Designing a small helical binder for the protease Prp

The surface we are covering belongs to Prp, a ribosomal processing cysteine protease from Eubacteriales. It runs along one target helix, with a nonpolar middle and charged residues toward both ends, and spills onto neighboring strands and a second helix. Our binder, a 92-residue miniprotein, lays its first and third helices against it.

Target sequence: MIKITIYRNADKQYVRLHCIGHAGFARAGEDIVCAGVSALVINTLNAMEKLTDETFEADTDQTSGLIDVRFQTPVRHDGKLLLDTLVLGLQDIQNQYGTDYSLLTFKEV

Starting binder sequence: SKEEELVDFILNLIENVIDNLESLAKKKGVEDPKEFVKDAKEYYLDELKKLVAKFKKAIKDGDEDEVDKLYKKLSKNVNDLLKVNLEILAIQ

This is the structural model for those sequences.
Amino acid sequence: MIKITIYRNADKQYVRLHCIGHAGFARAGEDIVCAGVSALVINTLNAMEKLTDETFEADTDQTSGLIDVRFQTPVRHDGKLLLDTLVLGLQDIQNQYGTDYSLLTFKEV
Amino acid sequence: SKEEELVDFILNLIENVIDNLESLAKKKGVEDPKEFVKDAKEYYLDELKKLVAKFKKAIKDGDEDEVDKLYKKLSKNVNDLLKVNLEILAIQ
Repeated sequence: MIKITIYRNADKQYVRLHCIGHAGFARAGEDIVCAGVSALVINTLNAMEKLTDETFEADTDQTSGLIDVRFQTPVRHDGKLLLDTLVLGLQDIQNQYGTDYSLLTFKEV
Repeated sequence: SKEEELVDFILNLIENVIDNLESLAKKKGVEDPKEFVKDAKEYYLDELKKLVAKFKKAIKDGDEDEVDKLYKKLSKNVNDLLKVNLEILAIQ
């Protein structure tokens, strides 16, 4: 299972994206669902780098499957649109395959 | 099938990753970004397309053991490319 936590401040601006986990081994196709989630996240980060002026630090760990992204400032209009699009994609994956494969949560900071 | 739809979705995402990889590599100071992207495309994307074709054939043939093997190969291919992309993104 891969767990995605989206952190927003009190004004509902994005400040952090935290992904952790690898596919479990109990269900057929879990590996590919987790790879799809990771691909969607990374494609969105690439788009933010290419299309916006947002700055962020990315920390990764192969053993745990960690992708931890901290934006230097709360994400602005164009970056917000890209992250809103990511959230829609992650919600679709969770709705289609269930929370055994991926779990999207939101936290306020 | 739901599985084939997911695999096609992932292939399309990886095509987008590769399409944007040259500009990312250049921005982050990777040596020879055009050659880097050419190598990444040949090693990861071309292999992924072959694996996707084998996956669809295995589904049609009802070969459940081959489908299970291909899930692992597809996931490894995708994750290895994504690891390369993440390392570039993390360059300060």

At the outset, the binder's first helix places Leu6, Phe9, Ile10 and Leu13 along the target's stretch from Ile32 to Asn43, while Asn20, Lys27 and Lys28 reach the target's Glu49 and Lys50. The third helix runs alongside, from Tyr71 to Leu89. All structures and outcomes here come from computer prediction, and none from a laboratory measurement. Every mutation is in the binder, and each step builds on the current lead, the best design up to that point.

Step 1. We change Lys28 to His and Ser75 to Arg, and the variant's affinity probably sinks far below that of the starting design. His28 keeps only a hydrogen bond to the target's Glu49, where lysine made a salt bridge. Arg75 gains a salt bridge with the target's Asp31 but gives up serine's hydrogen bond to that residue's backbone. The binder's Val17 also leaves the target's Asn43. Either mutation could be responsible, and we keep neither.

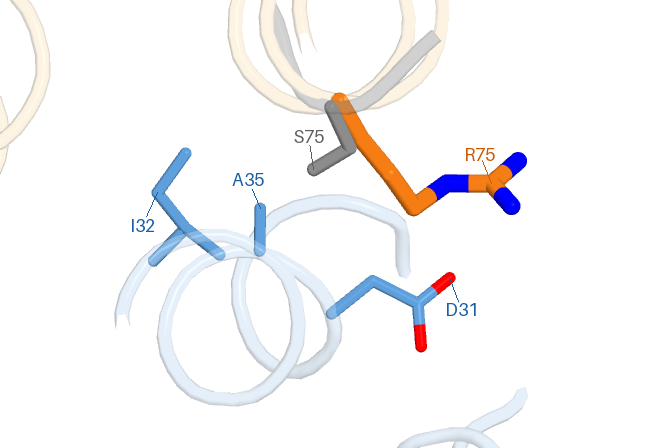
Ser75 to Arg beside the target's Asp31, Ile32 and Ala35, with the old side chain in gray, the new one in orange and target residues in blue. Only one of the repeated predictions is pictured each time, with dashes for its possible hydrogen bonds; the text counts only contacts that most of the models share.

Step 2. We change Asn20 to Asp and Ser75 to Ala. According to the prediction, this variant binds the target better than the starting design. Asp20 turns a hydrogen bond with the target's Lys50 into a salt bridge. Ala75 cannot form serine's hydrogen bond, but its methyl group rests against both Asp31 and Ile32 of the target. Elsewhere, the binder's Lys2 loses a hydrogen bond to the backbone of the target's Gln96. Charge pairing and a snug nonpolar fit are both plausible gains, though we cannot separate them. This becomes the current lead, and both mutations carry forward.

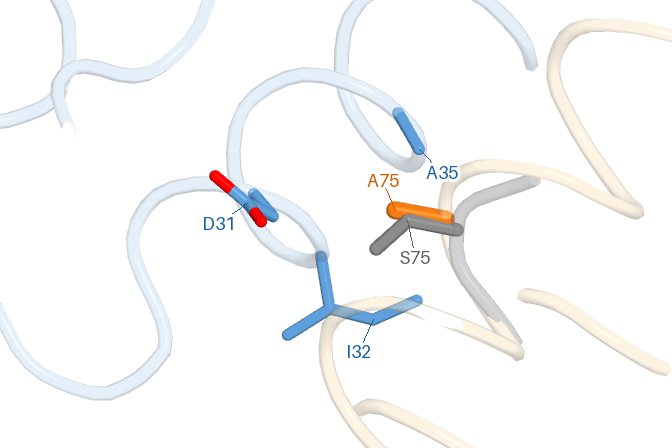
Ser75 to Ala, with the target's Asp31, Ile32 and Ala35.

Step 3. Changing Lys72 to Arg and Ala75 to Asp is predicted to make this a poorer binder than the current lead. In the lead, Lys72 forms a salt bridge with the target's Asp31. Arginine keeps the charge, yet only grazes that residue and the target's Ala26. Asp75 meanwhile brings a negative charge close to Asp31 and loses touch with Ile32. We have swapped an attraction for a likely repulsion, and the lead stays.

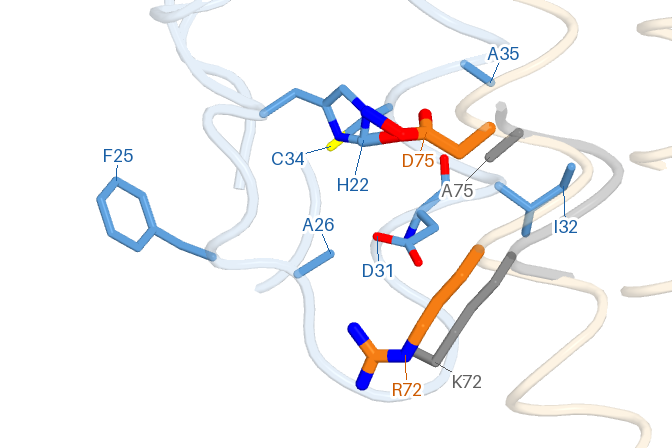
Ala75 to Asp and Lys72 to Arg, with target residues including Ala26, Asp31 and Ile32.

Step 4. After we change Lys2 to Arg, Ala75 to Leu and Leu89 to Phe, the binder is expected to show a large loss in affinity. Arg2 stays against the target's Tyr97 but leaves Gln96, and Leu75 has the same partners as alanine. Phe89 spreads from the target's Leu45 onto Asn46, Glu49 and Phe56. However, the binder's Tyr71 and Val78 lose their contacts with the target's Gly29 and Ala35, so the added bulk may be shifting the third helix. We discard all three.

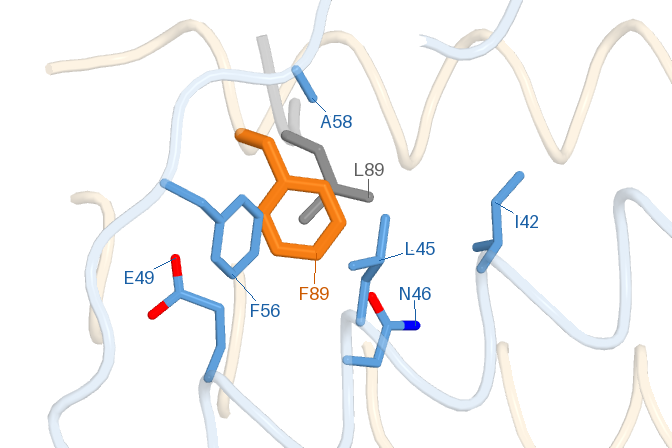
Leu89 to Phe, with target residues including Leu45, Asn46, Glu49 and Phe56.

Step 5. With Leu74 to Phe and Leu89 to Met, the modelled association with the target is much weaker than in the current lead. Phe74 settles against the target's Ile32, which leucine only brushed. Met89 retains the target's Leu45 and adds Phe56. These look like reasonable nonpolar contacts, and they do not explain the loss. The lead is unchanged.

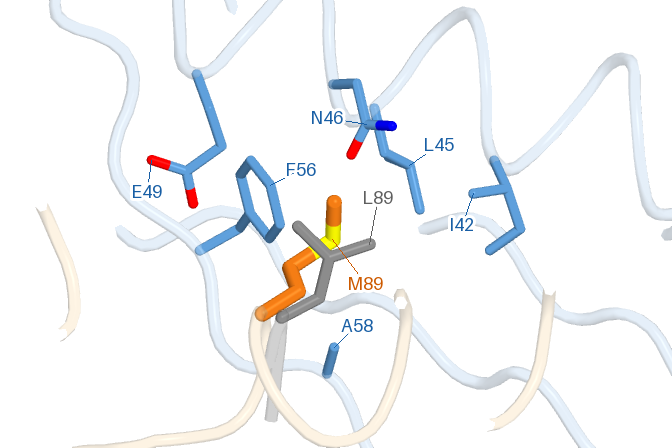
Leu89 to Met, with Leu45, Phe56 and nearby target residues.

Step 6. When we introduce Leu24 to Tyr and Leu86 to Tyr, the computed affinity falls sharply. Tyr24 keeps leucine's contact with the target's Glu49 and adds a hydrogen bond to the backbone of Asn46. Tyr86 meets the same target residues as leucine: Ile42, Thr60 and Ile67. But the binder's Leu89 comes away from the target's Leu45, which suggests that one or both rings crowd this end of the interface. Both leucines stay.

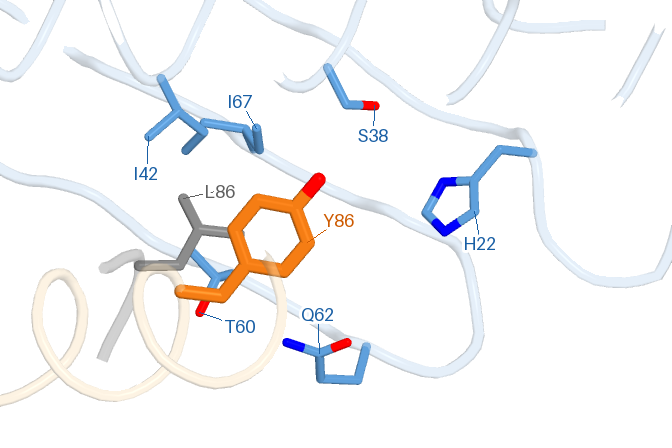
Leu86 to Tyr, with target residues including Ile42, Thr60 and Ile67.

Step 7. We change Asn16 to Gln and Asn79 to Ile, and affinity probably drops well below the current lead's. The longer Gln16 makes a hydrogen bond to the target's Asn43, which asparagine scarcely reached. Position 79 trades a glancing contact with the target's Ala35 for equally faint ones with His22, Ala23 and Gly24. Isoleucine may find too little nonpolar surface there, but the contacts give no clear reason for so large a drop. Neither mutation is kept.

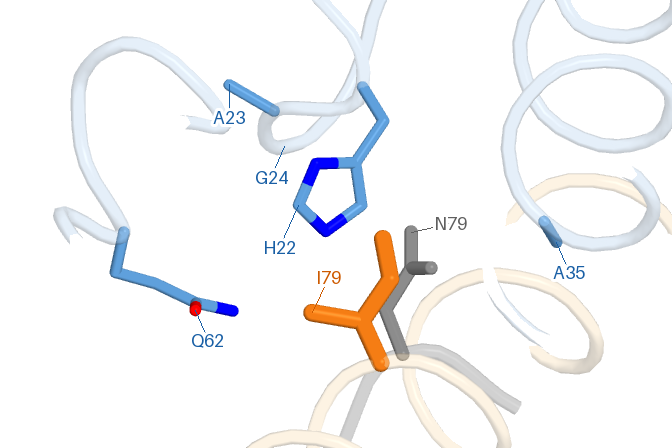
Asn79 to Ile, with target residues including His22, Ala23, Gly24 and Ala35.

Step 8. We change Leu13 to Lys and Leu89 to Gly. The prediction has this variant binding far worse than the current lead, and it offers no reliable placement on the target, so we can reason only from the old contacts. Leu13 lies against the target's Ala39, Leu40 and Asn43, a largely nonpolar spot that is likely to resist a charge. Glycine removes the side chain that met the target's Leu45, and it also tends to destabilize helices. We return to the lead.

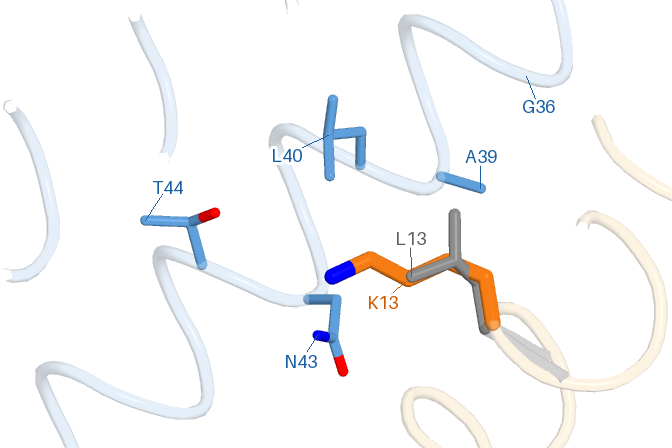
Leu13 to Lys, with the variant laid onto the earlier design's pose, near the target's Ala39, Leu40 and Asn43.

Step 9. Relative to the current lead, Lys2 to Ala, Ala75 to Leu and Leu89 to Phe give a much poorer predicted binder. Again, the complex is too uncertain for us to read new contacts. This is step 4 with alanine in place of arginine at position 2, where the lead's lysine lies against the target's Gln96 and Tyr97. Both versions fare badly, which casts suspicion on the shared Leu75 and Phe89, although both also lack that lysine. Nothing carries forward.

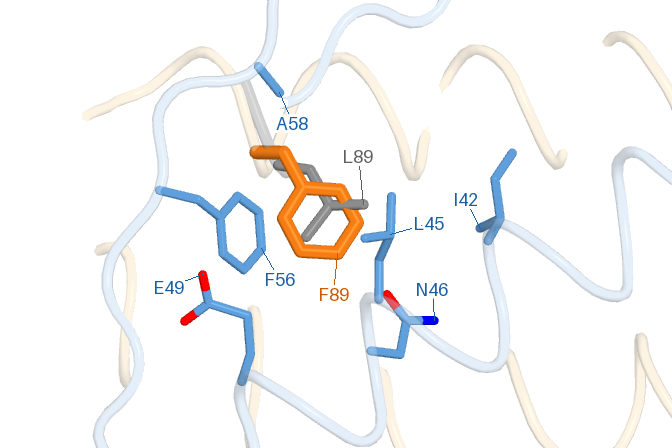
Leu89 to Phe, with Leu45, Phe56 and surrounding target residues.

Step 10. After Leu13 to Thr and Ala75 to Lys, we expect a large loss in affinity relative to the current lead. The shorter Thr13 still meets the target's Ala39 and Asn43 but no longer reaches Leu40. Lys75 forms a salt bridge with the target's Asp31 while losing Ile32, and the binder's Lys27 loses its salt bridge with the target's Glu49. As in step 1, a positive charge at position 75 finds its partner without rescuing the design. We keep the lead.

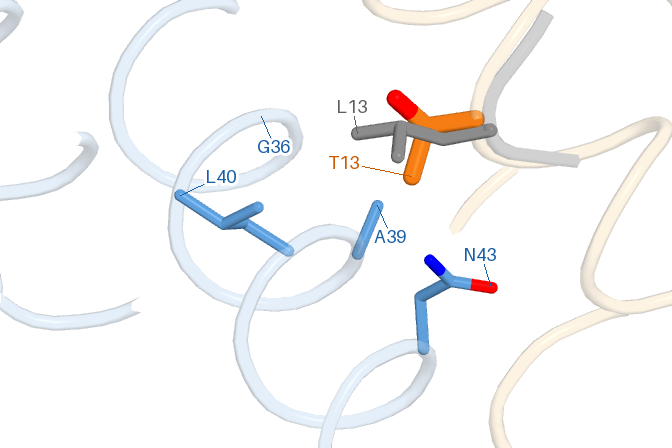
Leu13 to Thr, with the target's Gly36, Ala39, Leu40 and Asn43.

Step 11. In the variant with Lys28 to Asp and Ala90 to Phe, binding is predicted to be far weaker, and no trustworthy arrangement of the two proteins emerges. In the lead, Lys28 sits just within reach of the target's Glu49, so aspartate could be repelled there. Ala90 only skims the target's Ala58, and there may be no room for a ring. Both explanations are guesses, and both mutations are dropped.

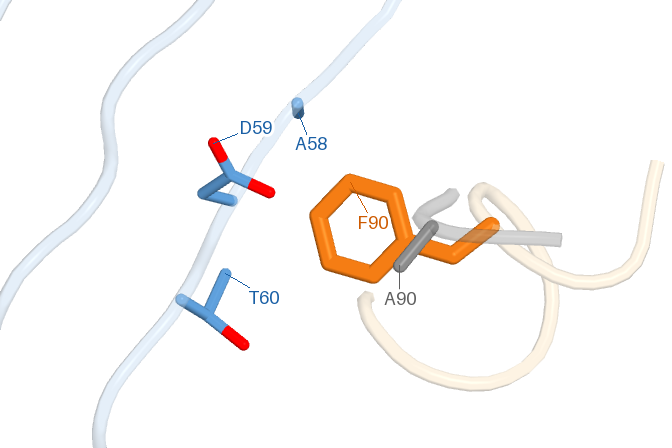
Ala90 to Phe, with the target's Ala58, Asp59 and Thr60.

Step 12. With Leu86 to Ile and Leu89 to Tyr introduced, the modelled affinity falls steeply. Ile86 preserves leucine's contacts with the target's Ile42, Thr60 and Ile67. Tyr89 keeps the target's Leu45, adds Glu49 and Phe56, and makes hydrogen bonds to Asn46 and the nearby backbone. The contacts look richer and leave the result unexplained, a reminder that touching more of the target need not mean fitting it better. The lead stands.

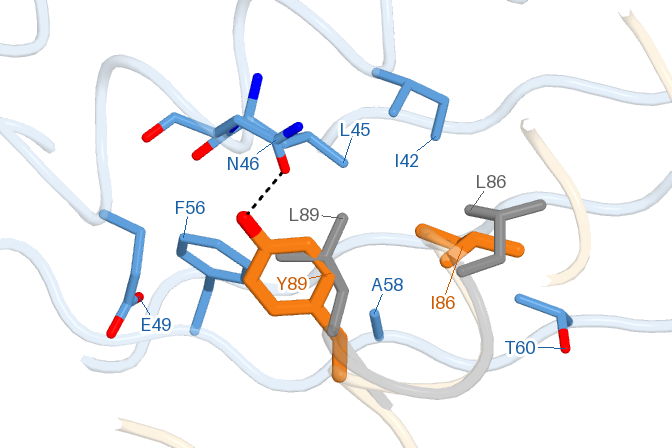
Leu89 to Tyr and Leu86 to Ile, with target residues including Ile42, Leu45, Asn46 and Phe56.

Step 13. We change Lys72 to Ser and Leu74 to Phe, and the variant's affinity probably slips below the current lead's. Serine cannot replace lysine's salt bridge with the target's Asp31, which may account for the decline. Phe74 again leans on the target's Ile32. The loss is smaller than in step 5, which also had Phe74, hinting that Met89 was costly there. We adopt neither mutation.

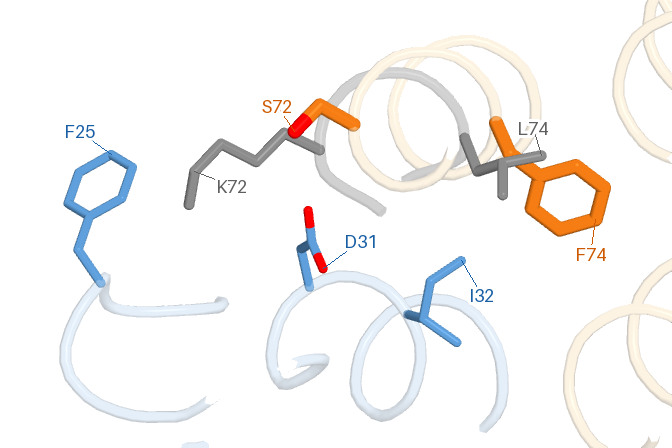
Lys72 to Ser and Leu74 to Phe, with the target's Phe25, Asp31 and Ile32.

Step 14. We change Leu13 to Ile, Val17 to Met and Leu89 to Trp. According to the prediction, this variant binds far worse than the current lead. Ile13 keeps leucine's partners, and Met17 adds the target's Ile42 to valine's contact with Asn43. Trp89 extends beyond the target's Leu45 to Glu49 and Phe56, with a hydrogen bond to Asn46. Yet the binder's Leu86 loses the target's Thr60, and Tyr71 loses the target's Gly29. The big ring may be displacing the third helix, though we cannot isolate its effect. The lead is retained.

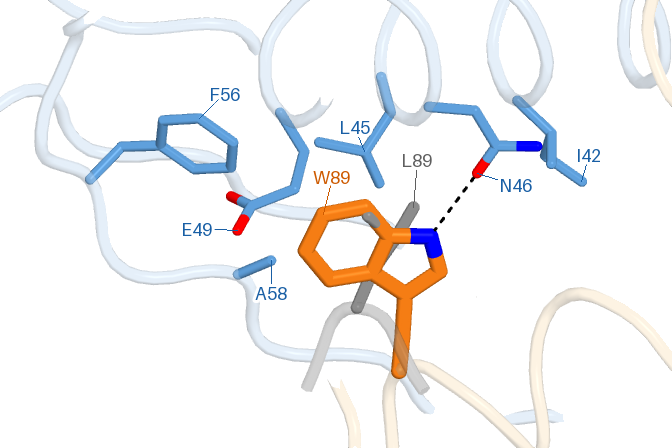
Leu89 to Trp, with target residues including Leu45, Asn46, Glu49 and Phe56.

Step 15. Changing Asp20 back to Asn, along with Leu89 to Gln, is predicted to make a much poorer binder. The salt bridge with the target's Lys50 reverts to a hydrogen bond. Gln89 hydrogen-bonds to the target's Glu49 and touches Phe56 but abandons Leu45, and the binder's Leu24 also parts from Glu49. Giving up a charge pair and a nonpolar contact together plausibly explains the result. Asp20 and Leu89 stay.

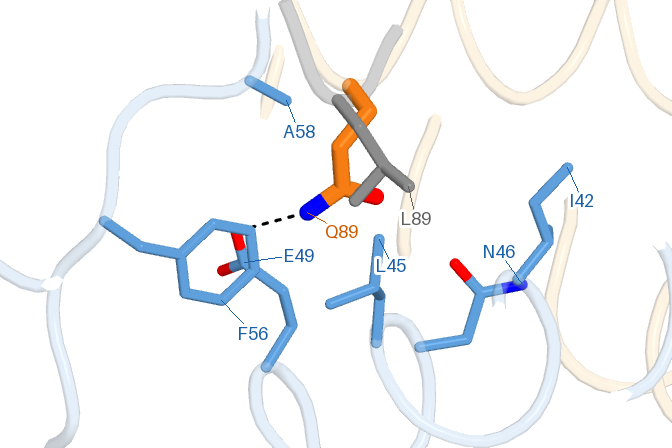
Leu89 to Gln, with target residues including Leu45, Glu49 and Phe56.

Step 16. After Leu13 to Gly and Lys72 to Leu, the binder shows a large computed loss in affinity. Gly13 leaves the target's Ala39 and Leu40 uncovered and hardly reaches Asn43, which the binder's Val17 also loses. Leu72 has no charge to offer the target's Asp31. We have probably opened a gap in the middle of the interface as well as removing a salt bridge, and we keep the lead.

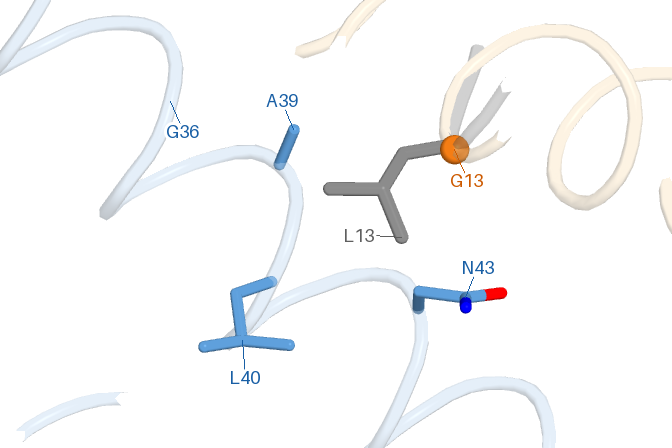
Leu13 to Gly, with the target's Gly36, Ala39, Leu40 and Asn43.

Step 17. With Val17 to Met, Tyr71 to Ala and Lys83 to Glu, the predicted association is stronger than in the current lead. Met17 gives up valine's contact with the target's Asn43 and only brushes Ile42 and Asn46. Ala71 loses the target's Gly29 but keeps Ile32, and Glu83 lies against the target's Gln62, as lysine did. The binder's Leu6 and Val7 now meet Ile32, and Lys2 gains a backbone hydrogen bond to the target's Tyr97. Removing the tyrosine may let the first helix settle closer, but similar contacts appeared in losing variants, so the cause is uncertain. All three mutations carry forward.

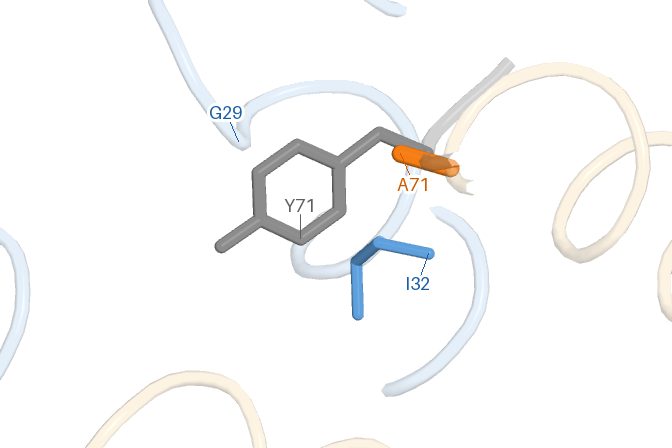
Tyr71 to Ala, with the target's Gly29 and Ile32.

That gives us the best design overall, with Met17, Asp20, Ala71, Ala75 and Glu83. It is predicted to bind far better than the start, and its interface is modelled with confidence.

Final binder sequence: SKEEELVDFILNLIENMIDDLESLAKKKGVEDPKEFVKDAKEYYLDELKKLVAKFKKAIKDGDEDEVDKLAKKLAKNVNDLLEVNLEILAIQ

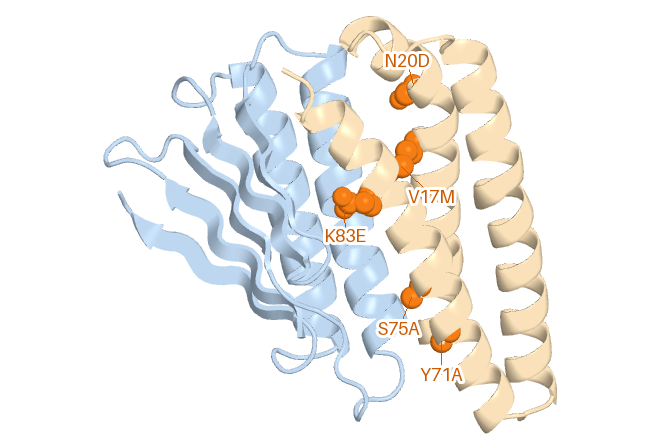
The whole final complex, with the target in pale blue, the binder in pale orange and the side chains that differ from the start as orange spheres.

So what does this target want? Our mutations always came in groups, so we are reading patterns. The predictions favor an aliphatic center: the binder's Leu13 against the target's Ala39 and Leu40, Leu82 and Leu86 around the target's Ile42, and Leu89 on the target's Leu45. Every variant that replaced Leu13, Leu86 or Leu89 fared much worse, even when it gained contacts. Leu82, like Leu6, Phe9, Ile10 and Val78, supplies nonpolar contact but was never varied.

Near the target's Asp31 and Ile32, the predictions favor small side chains, with alanine at binder positions 71 and 75. Toward the ends, they favor complementary charges: the binder's Lys72 for the target's Asp31, Asp20 for the target's Lys50, and Lys27 and Lys28 for the target's Glu49. They argue against large or charged residues at position 75, aromatic rings at 86 and 89, and trading the central leucines for polar residues or glycine.